Side-chain substitutions in a minibinder against an SCP2 domain-containing protein

The site on this SCP2 domain-containing protein from Euteleostomi posed a problem of mixed chemistry: a binder had to cover an extensive nonpolar surface while accommodating the lysines and glutamates around it. All structures and binding effects described here were computed, not measured.

Target sequence: MNLQMKIKEKNKASRPTKSNPPDGTAVTVVSASDHASANADGLQSDKIFEEISRCVHKTGDQLVSKVNAVFQWDIMDGGKIVAQWTLDLKTGSGEVYRGASRKPANTMFILSEHDFMELALGKIKPQKAFLIGKVKVKGNLLLSHKLETILKEYMKG

Starting 66-residue minibinder: MKKKKKKGKSKALRILVFYLAAQFILILIAAAYYENGNREAIEEHWEEFDEEWEELKKAFESLLSQ

A model of the two together, with the target as the first chain:
């Protein structure tokens, strides 16, 4: 049965798709590097992410076990990325850092600095912001079920 | 030098962080229901949280005015 072994080896070599990173993800990263250097004084959103980092530093163990996911925000201005932030609630006791995620992000949020601050100030409802296209969401939407449960627990106190 | 006043601002920022986390979770929920083509489920979930959102929004605005 030597021909059967060659066919099986050929099929094995032709289908190693699980080890291939998706080429599409590498194409979209080009636009981030040109304008990130101008943020020495920072955006108002930067200060908010820095406080998120402090909260994760103190309570991240519990968040990692419950959430087990990586989130990335792309903060836009004039159609260009002006900041990127990553919330890693999958590794260790969690961390927040500026820049694109080092691990594949489970979910990405894309919105302008202006719209980020309108959400923070309560000037626009989050569901409406999504429906009218001010916030774009990419990635794993099934996380919504887990996160809804966690949110309801915190809202009850 | 005394640094007591900075502790009060840190508490307000943590409440802001929770408020934003809740908002982005609701954005993800809306995206999930929109992908399923279930616009009525989006509205039902929003009504369920509406009273809690108004209370959270009031608390946040009260902290900012301090």
């Amino acid at each position: 049965m030597n021909l059967q072994m060659k066919i099986k080896e050929k099929n094995k070599a032709s289908r190693p798709t699980k080890s291939n990173p998706p080429d599409g993800t590498a194409v979209t990263v080009v636009s981030a590097s040109d304008h990130a250097s101008a943020n020495a004084d920072g955006l108002q959103s930067d200060k908010i992410f820095e406080e998120i980092s402090r909260c994760v530093h103190k309570t991240g163990d519990q968040l990692v076990s419950k959430v087990n996911a990586v989130f990335q925000w792309d903060i836009m201005d004039g159609g260009k990325i002006v900041a990127q932030w990553t919330l890693d609630l999958k590794t260790g006791s969690g961390e927040v850092y500026r820049g694109a995620s080092r691990k594949p992000a489970n979910t990405m949020f894309i919105l302008s600095e202006h719209d980020f601050m309108e959400l923070a100030l309560g000037k626009i409802k989050p569901q409406k912001a999504f429906l009218i296209g001010k916030v774009k969401v990419k990635g794993n939407l099934l996380l919504s079920h887990k996160l809804e449960t966690i949110l309801k627990e915190y809202m009850k106190g | 030098m005394k640094k007591k006043k900075k502790k009060g601002k840190s508490k307000a920022l943590r409440i802001l962080v929770f408020y934003l986390a809740a908002q982005f979770i609701l954005i993800l929920i809306a995206a999930a229901y929109y992908e399923n083509g279930n616009r009525e489920a989006i509205e039902e979930h929003w009504e369920e949280f509406d009273e809690e959102w108004e209370e959270l929004k009031k608390a946040f605005e009260s902290l900012l005015s301090q």

Substitutions were made in the two-helix binder. Each design was built on and compared with the incumbent, the best design up to that point.

(1) Y19P in helix 1 and E48G in helix 2 lowered predicted affinity. Binder Tyr19 had rested against target Gly122, while binder Glu48 had no persistent partner. The variant could not be placed reliably. Proline and glycine both tend to destabilize helices, so either may have contributed.

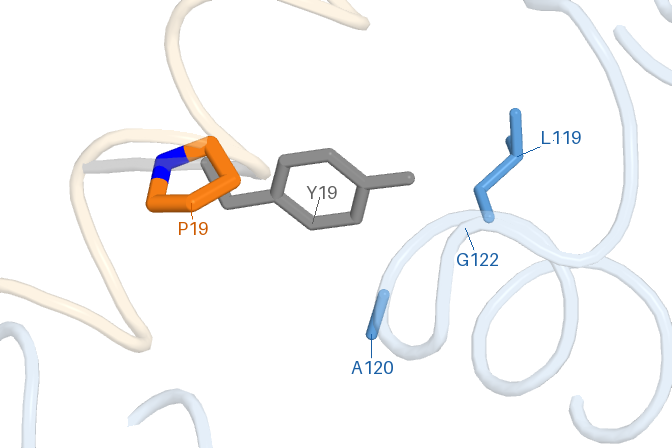
Y19P near target Leu119, Ala120 and Gly122, with the old side chain gray, the new one orange and target residues blue. Dashes in these pictures mark polar contacts in a single prediction; the description keeps to bonds found in a majority of the models.

(2) L13R in helix 1, with E52K and W53Y in helix 2, improved predicted binding, and all three were carried forward. Arginine added a salt bridge to leucine's contact with target Glu51, despite nearby target Arg54 and Lys58. Position 52 stayed against target Met155. Tryptophan had only grazed that methionine, whereas binder Tyr53 lay against target Lys125 and Pro126 and hydrogen-bonded to the Gly122 backbone. Either new polar interaction may have helped.

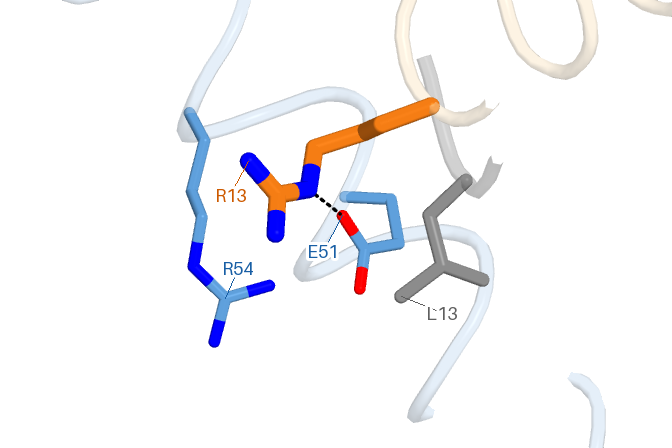
L13R beside target Glu51 and Arg54.

(3) E35Q in helix 1 and L56K in helix 2 had a negative predicted effect. Position 35 kept its contact with target Leu141, and lysine met target Met155 more fully than leucine had. Binder Gln23 and Trp46, however, lost packing against target Leu119 and Leu131, respectively. These shifts offered no clear explanation.

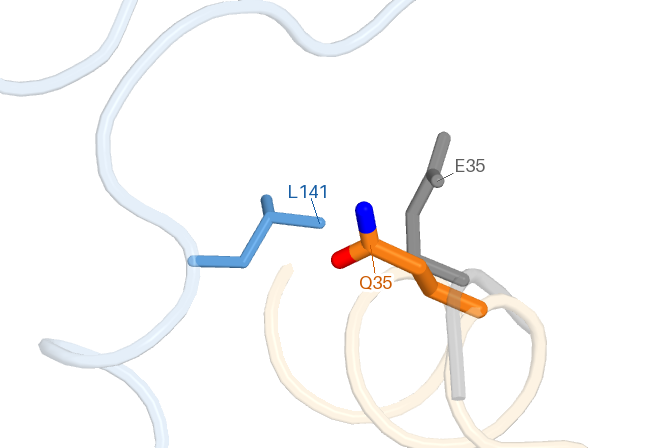
E35Q beside target Leu141.

(4) With F18K in helix 1 and H45N in helix 2, predicted affinity decreased sharply. Binder Phe18 had leaned on target Tyr154, and binder His45 had only brushed target Glu148. No dependable pose emerged. Replacing a ring with a charge beside nonpolar surface was a plausible cause, as was asparagine's poor helix propensity.

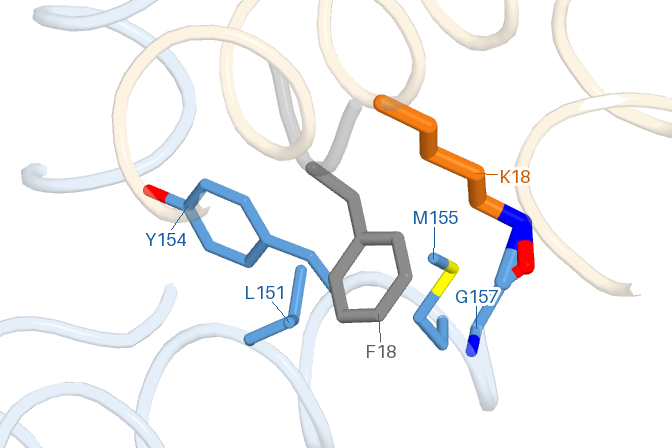
F18K near target Leu151, Tyr154 and Met155.

(5) E35V in helix 1 and Y53K in helix 2 ranked far worse. Binder Glu35 had contacted target Leu141, and the new pose was uncertain. Lysine removed the tyrosine's ring and its hydrogen bond to target Gly122, and might have been repelled by target Lys125. Valine also suits helices poorly.

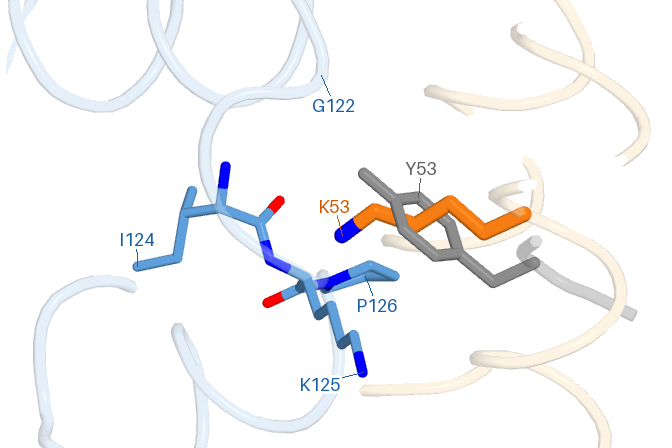
Y53K superposed on the incumbent's pose, with target Gly122, Lys125 and Pro126.

(6) A22P and A30P, both in helix 1, greatly reduced predicted binding. The alanines had grazed target Leu151 and rested on target Phe130, respectively. No reliable pose remained, probably because proline cannot donate the backbone hydrogen bond that a helix requires.

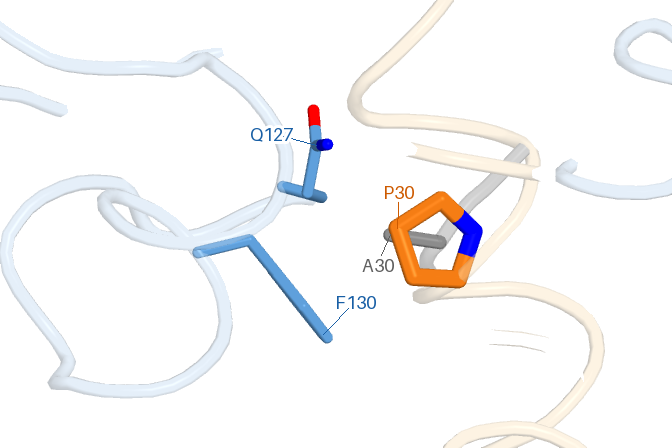
A30P near target Gln127 and Phe130.

(7) F18L and E35D, both in helix 1, left predicted binding essentially unchanged, and the incumbent was retained. Leucine still reached target Tyr154, and aspartate still met target Leu141. An aromatic ring therefore appeared dispensable at binder position 18 when a nonpolar side chain replaced it.

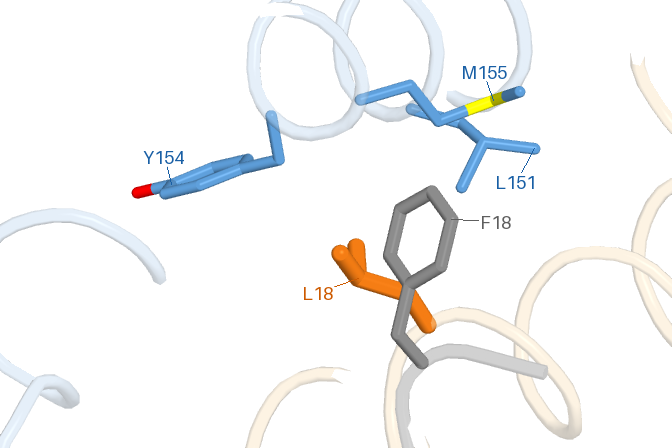
F18L near target Leu151, Tyr154 and Met155.

(8) For L16Y in helix 1 and K57L in helix 2, predicted affinity was much lower. Binder Leu16 had lightly touched target Ile48 and Ala120, and binder Lys57 had hydrogen-bonded to the target Gly122 backbone. The variant's placement was uncertain. Tyrosine may have crowded the interface, and leucine's side chain could not supply that bond.

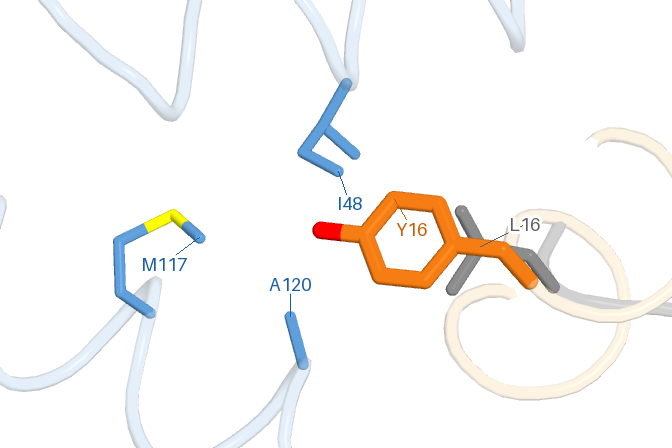
L16Y superposed on the incumbent's pose, with target Ile48, Met117 and Ala120.

(9) A31V and Y34L, both in helix 1, ranked worse. Valine kept alanine's partners, target Phe130, Val137 and Leu141, and leucine kept tyrosine's contact with Phe130. Nearby, binder Leu28 shifted from target Leu141 and Leu143 toward Thr107 and Phe109. The branched valine may have disturbed a close fit, or the aromatic pairing may have been missed.

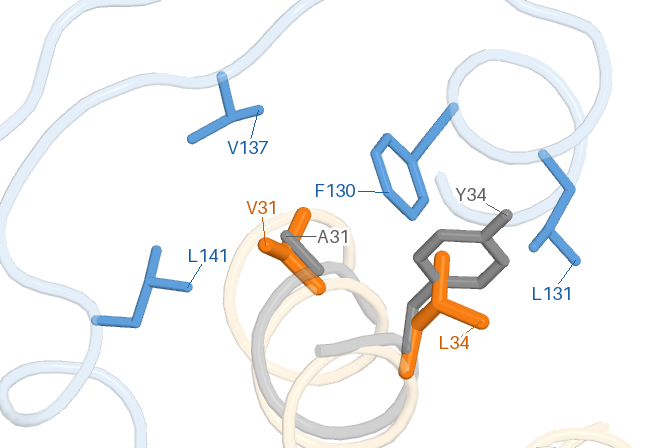
A31V and Y34L near target Phe130, Val137 and Leu141.

(10) R13W and Q23L, both in helix 1, had no appreciable predicted effect and were not kept. Tryptophan touched target Glu51 without the salt bridge, but also removed the like-charge proximity to target Arg54 and Lys58. Leucine preserved packing against target Leu119 and Pro126 but lost the hydrogen bond to the Leu119 backbone. Neither polar interaction seemed essential, although gains and losses may have cancelled.

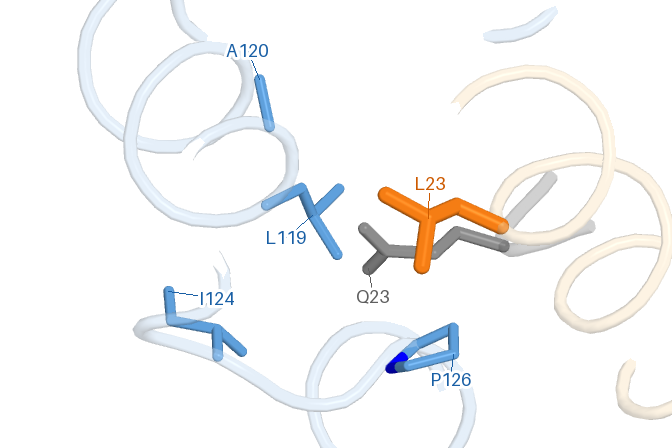
Q23L near target Leu119, Ala120 and Pro126.

(11) With A32E in helix 1 and L56Y in helix 2, predicted affinity increased, giving a new incumbent. Alanine had scarcely reached target Leu141 and Ser144, whereas glutamate hydrogen-bonded to target Ser144 and His145. Tyrosine turned a marginal contact with target Met155 into packing on Leu151 and Met155, and hydrogen-bonded to target Glu148. Both apparently engaged underused surface, though their contributions could not be separated.

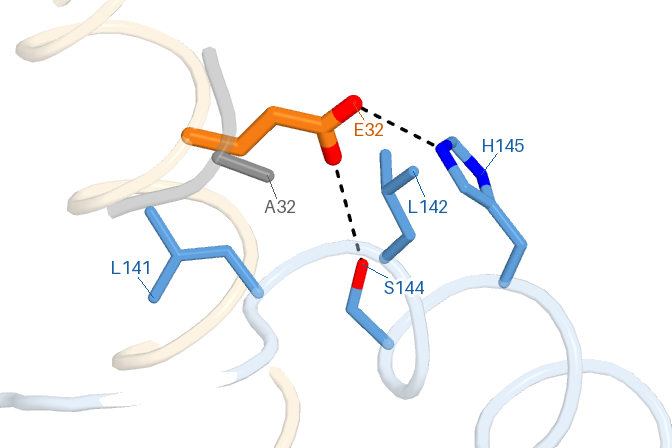
A32E near target Leu141, Ser144 and His145.

(12) L28M and N36E, both in helix 1, had a positive predicted effect and were retained. Leucine had contacted target Phe109 and Ser144. Methionine kept these and also reached target Thr107, Leu141, Leu143 and Leu147, suggesting that a longer, flexible chain filled this recess better. Position 36 had no lasting partner before or after, although an indirect contribution remained possible.

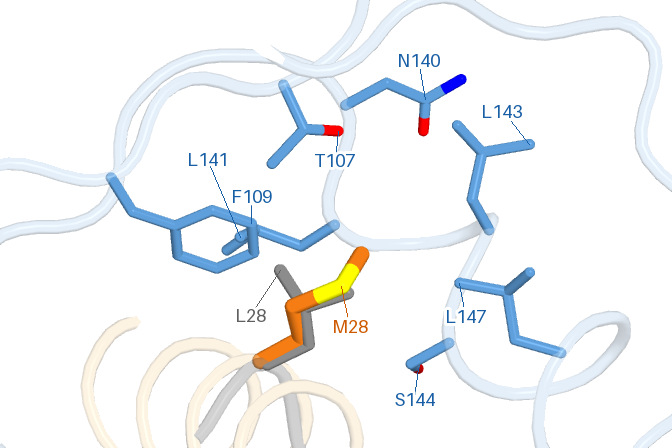
L28M among target Thr107, Phe109, Leu141, Leu143, Ser144 and Leu147.

(13) Y34D in helix 1 and A59F in helix 2 reduced predicted binding. Aspartate gave up tyrosine's contact with target Phe130. The binder adopted a different pose, with phenylalanine against target Ile150 and Tyr154, where alanine had met Met155. The new packing apparently did not compensate for the lost ring or the displacement.

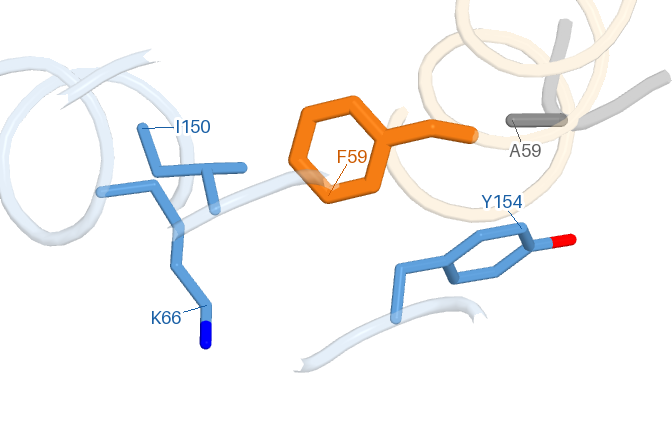
A59F with target Lys66, Ile150 and Tyr154, the earlier binder superposed on the variant's pose.

(14) F18Y in helix 1 and F49L in helix 2 ranked better, and this design became the incumbent. Tyrosine stayed against target Tyr154 but lost phenylalanine's contact with target Leu151, while leucine maintained the contact with target Gln127. Binder Ile27 gained packing on target Phe130. These modest changes did not clearly account for the gain.

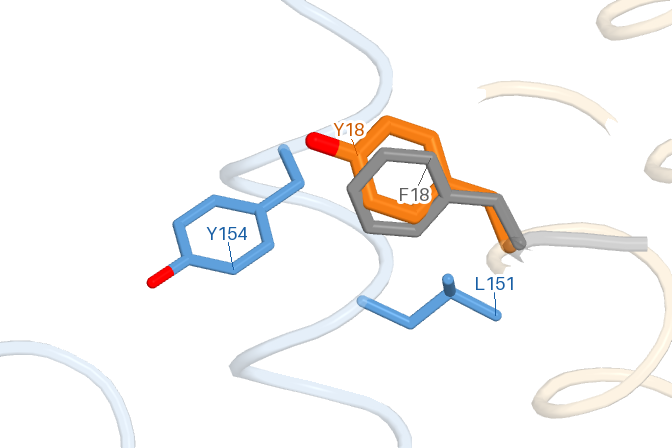
F18Y near target Leu151 and Tyr154.

(15) Q23Y and A30L in helix 1, with F60Y in helix 2, lowered predicted affinity substantially. Binder Tyr23 stayed against target Leu119 and Pro126 but lacked glutamine's backbone hydrogen bond, a loss tolerated in design 10. Leucine kept alanine's partners, target Gln127 and Phe130, while binder Tyr60 lost phenylalanine's packing on target Leu151 and Met155. Crowding and this lost packing were both plausible causes.

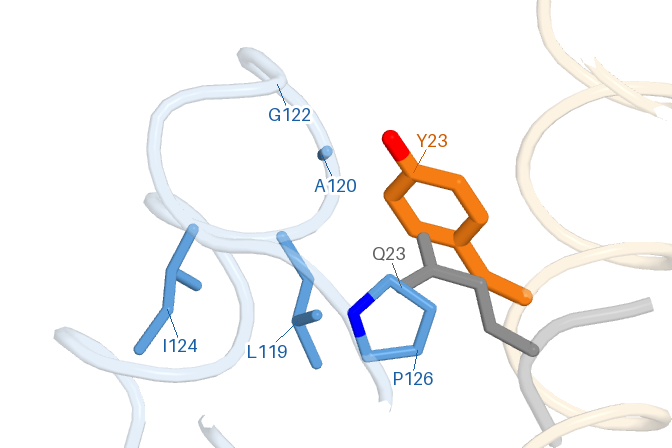
Q23Y near target Leu119, Gly122 and Pro126.

(16) The predicted effect of A22I and A31D, both in helix 1, was strongly negative. The pose changed, and isoleucine met target Leu119, whereas alanine had skimmed Leu151. Aspartate abandoned target Phe130 and Val137, stayed by Leu141 and hydrogen-bonded to Ser144 and His145. A charge was probably ill suited to the nonpolar seat of binder Ala31, though added bulk at position 22 could also have displaced the helix.

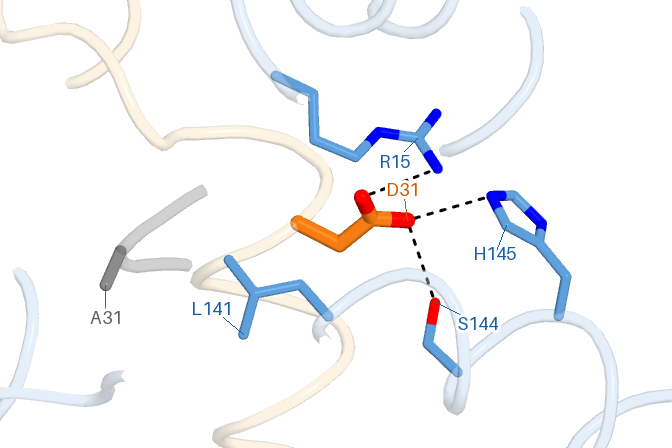
A31D with target Leu141, Ser144 and His145, the earlier binder superposed on the variant's pose.

(17) R13S and A30E in helix 1, with L64M in helix 2, caused a large decrease in predicted affinity. Serine replaced the salt bridge to target Glu51 with a hydrogen bond, and position 64 remained unengaged. Glutamate added target Leu131 to alanine's partners, Gln127 and Phe130, while binder Arg39 and Ile42 lost contact with Leu131 and Phe130, respectively. Since design 10 had tolerated losing the salt bridge, crowding at position 30 seemed the likelier cause.

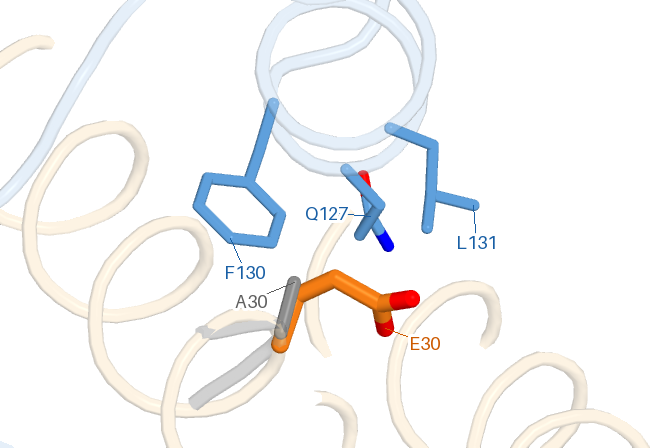
A30E near target Gln127, Phe130 and Leu131.

Design 14 was the best overall, ranking far better than the start and having a confidently predicted interface. It carried L13R, F18Y, L28M, A32E, N36E, F49L, E52K, W53Y and L56Y.

Final sequence: MKKKKKKGKSKARRILVYYLAAQFILIMIAAEYYEEGNREAIEEHWEELDEKYEEYKKAFESLLSQ

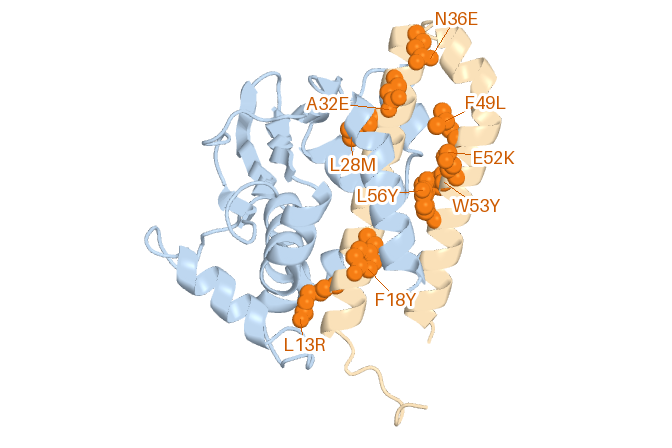
The final complex, with the target pale blue, the binder pale orange and side chains differing from the start as orange spheres.

The predictions favored a nonpolar face on binder helix 1. Phe24 lay against target Trp73, Phe109, Leu111 and Phe116, flanked by binder Val17, Leu20, Ile25 and Ile27, with a flexible Met28 filling the adjacent recess. They also favored alanine at positions 22, 30 and 31, an uncharged ring or leucine at 18, and aromatic residues at 34 and 60. Around this core, they favored side chains matched to the target's polar groups: binder Glu32 with Ser144 and His145, Tyr56 with Glu148, Tyr53 beside Lys125 and Pro126, and, less critically, Arg13 with Glu51. They disfavored helical prolines, bulk or charge at the close-fitting alanines, and lysine in place of contacting rings. Because substitutions were always made in groups, each of these preferences remained an inference.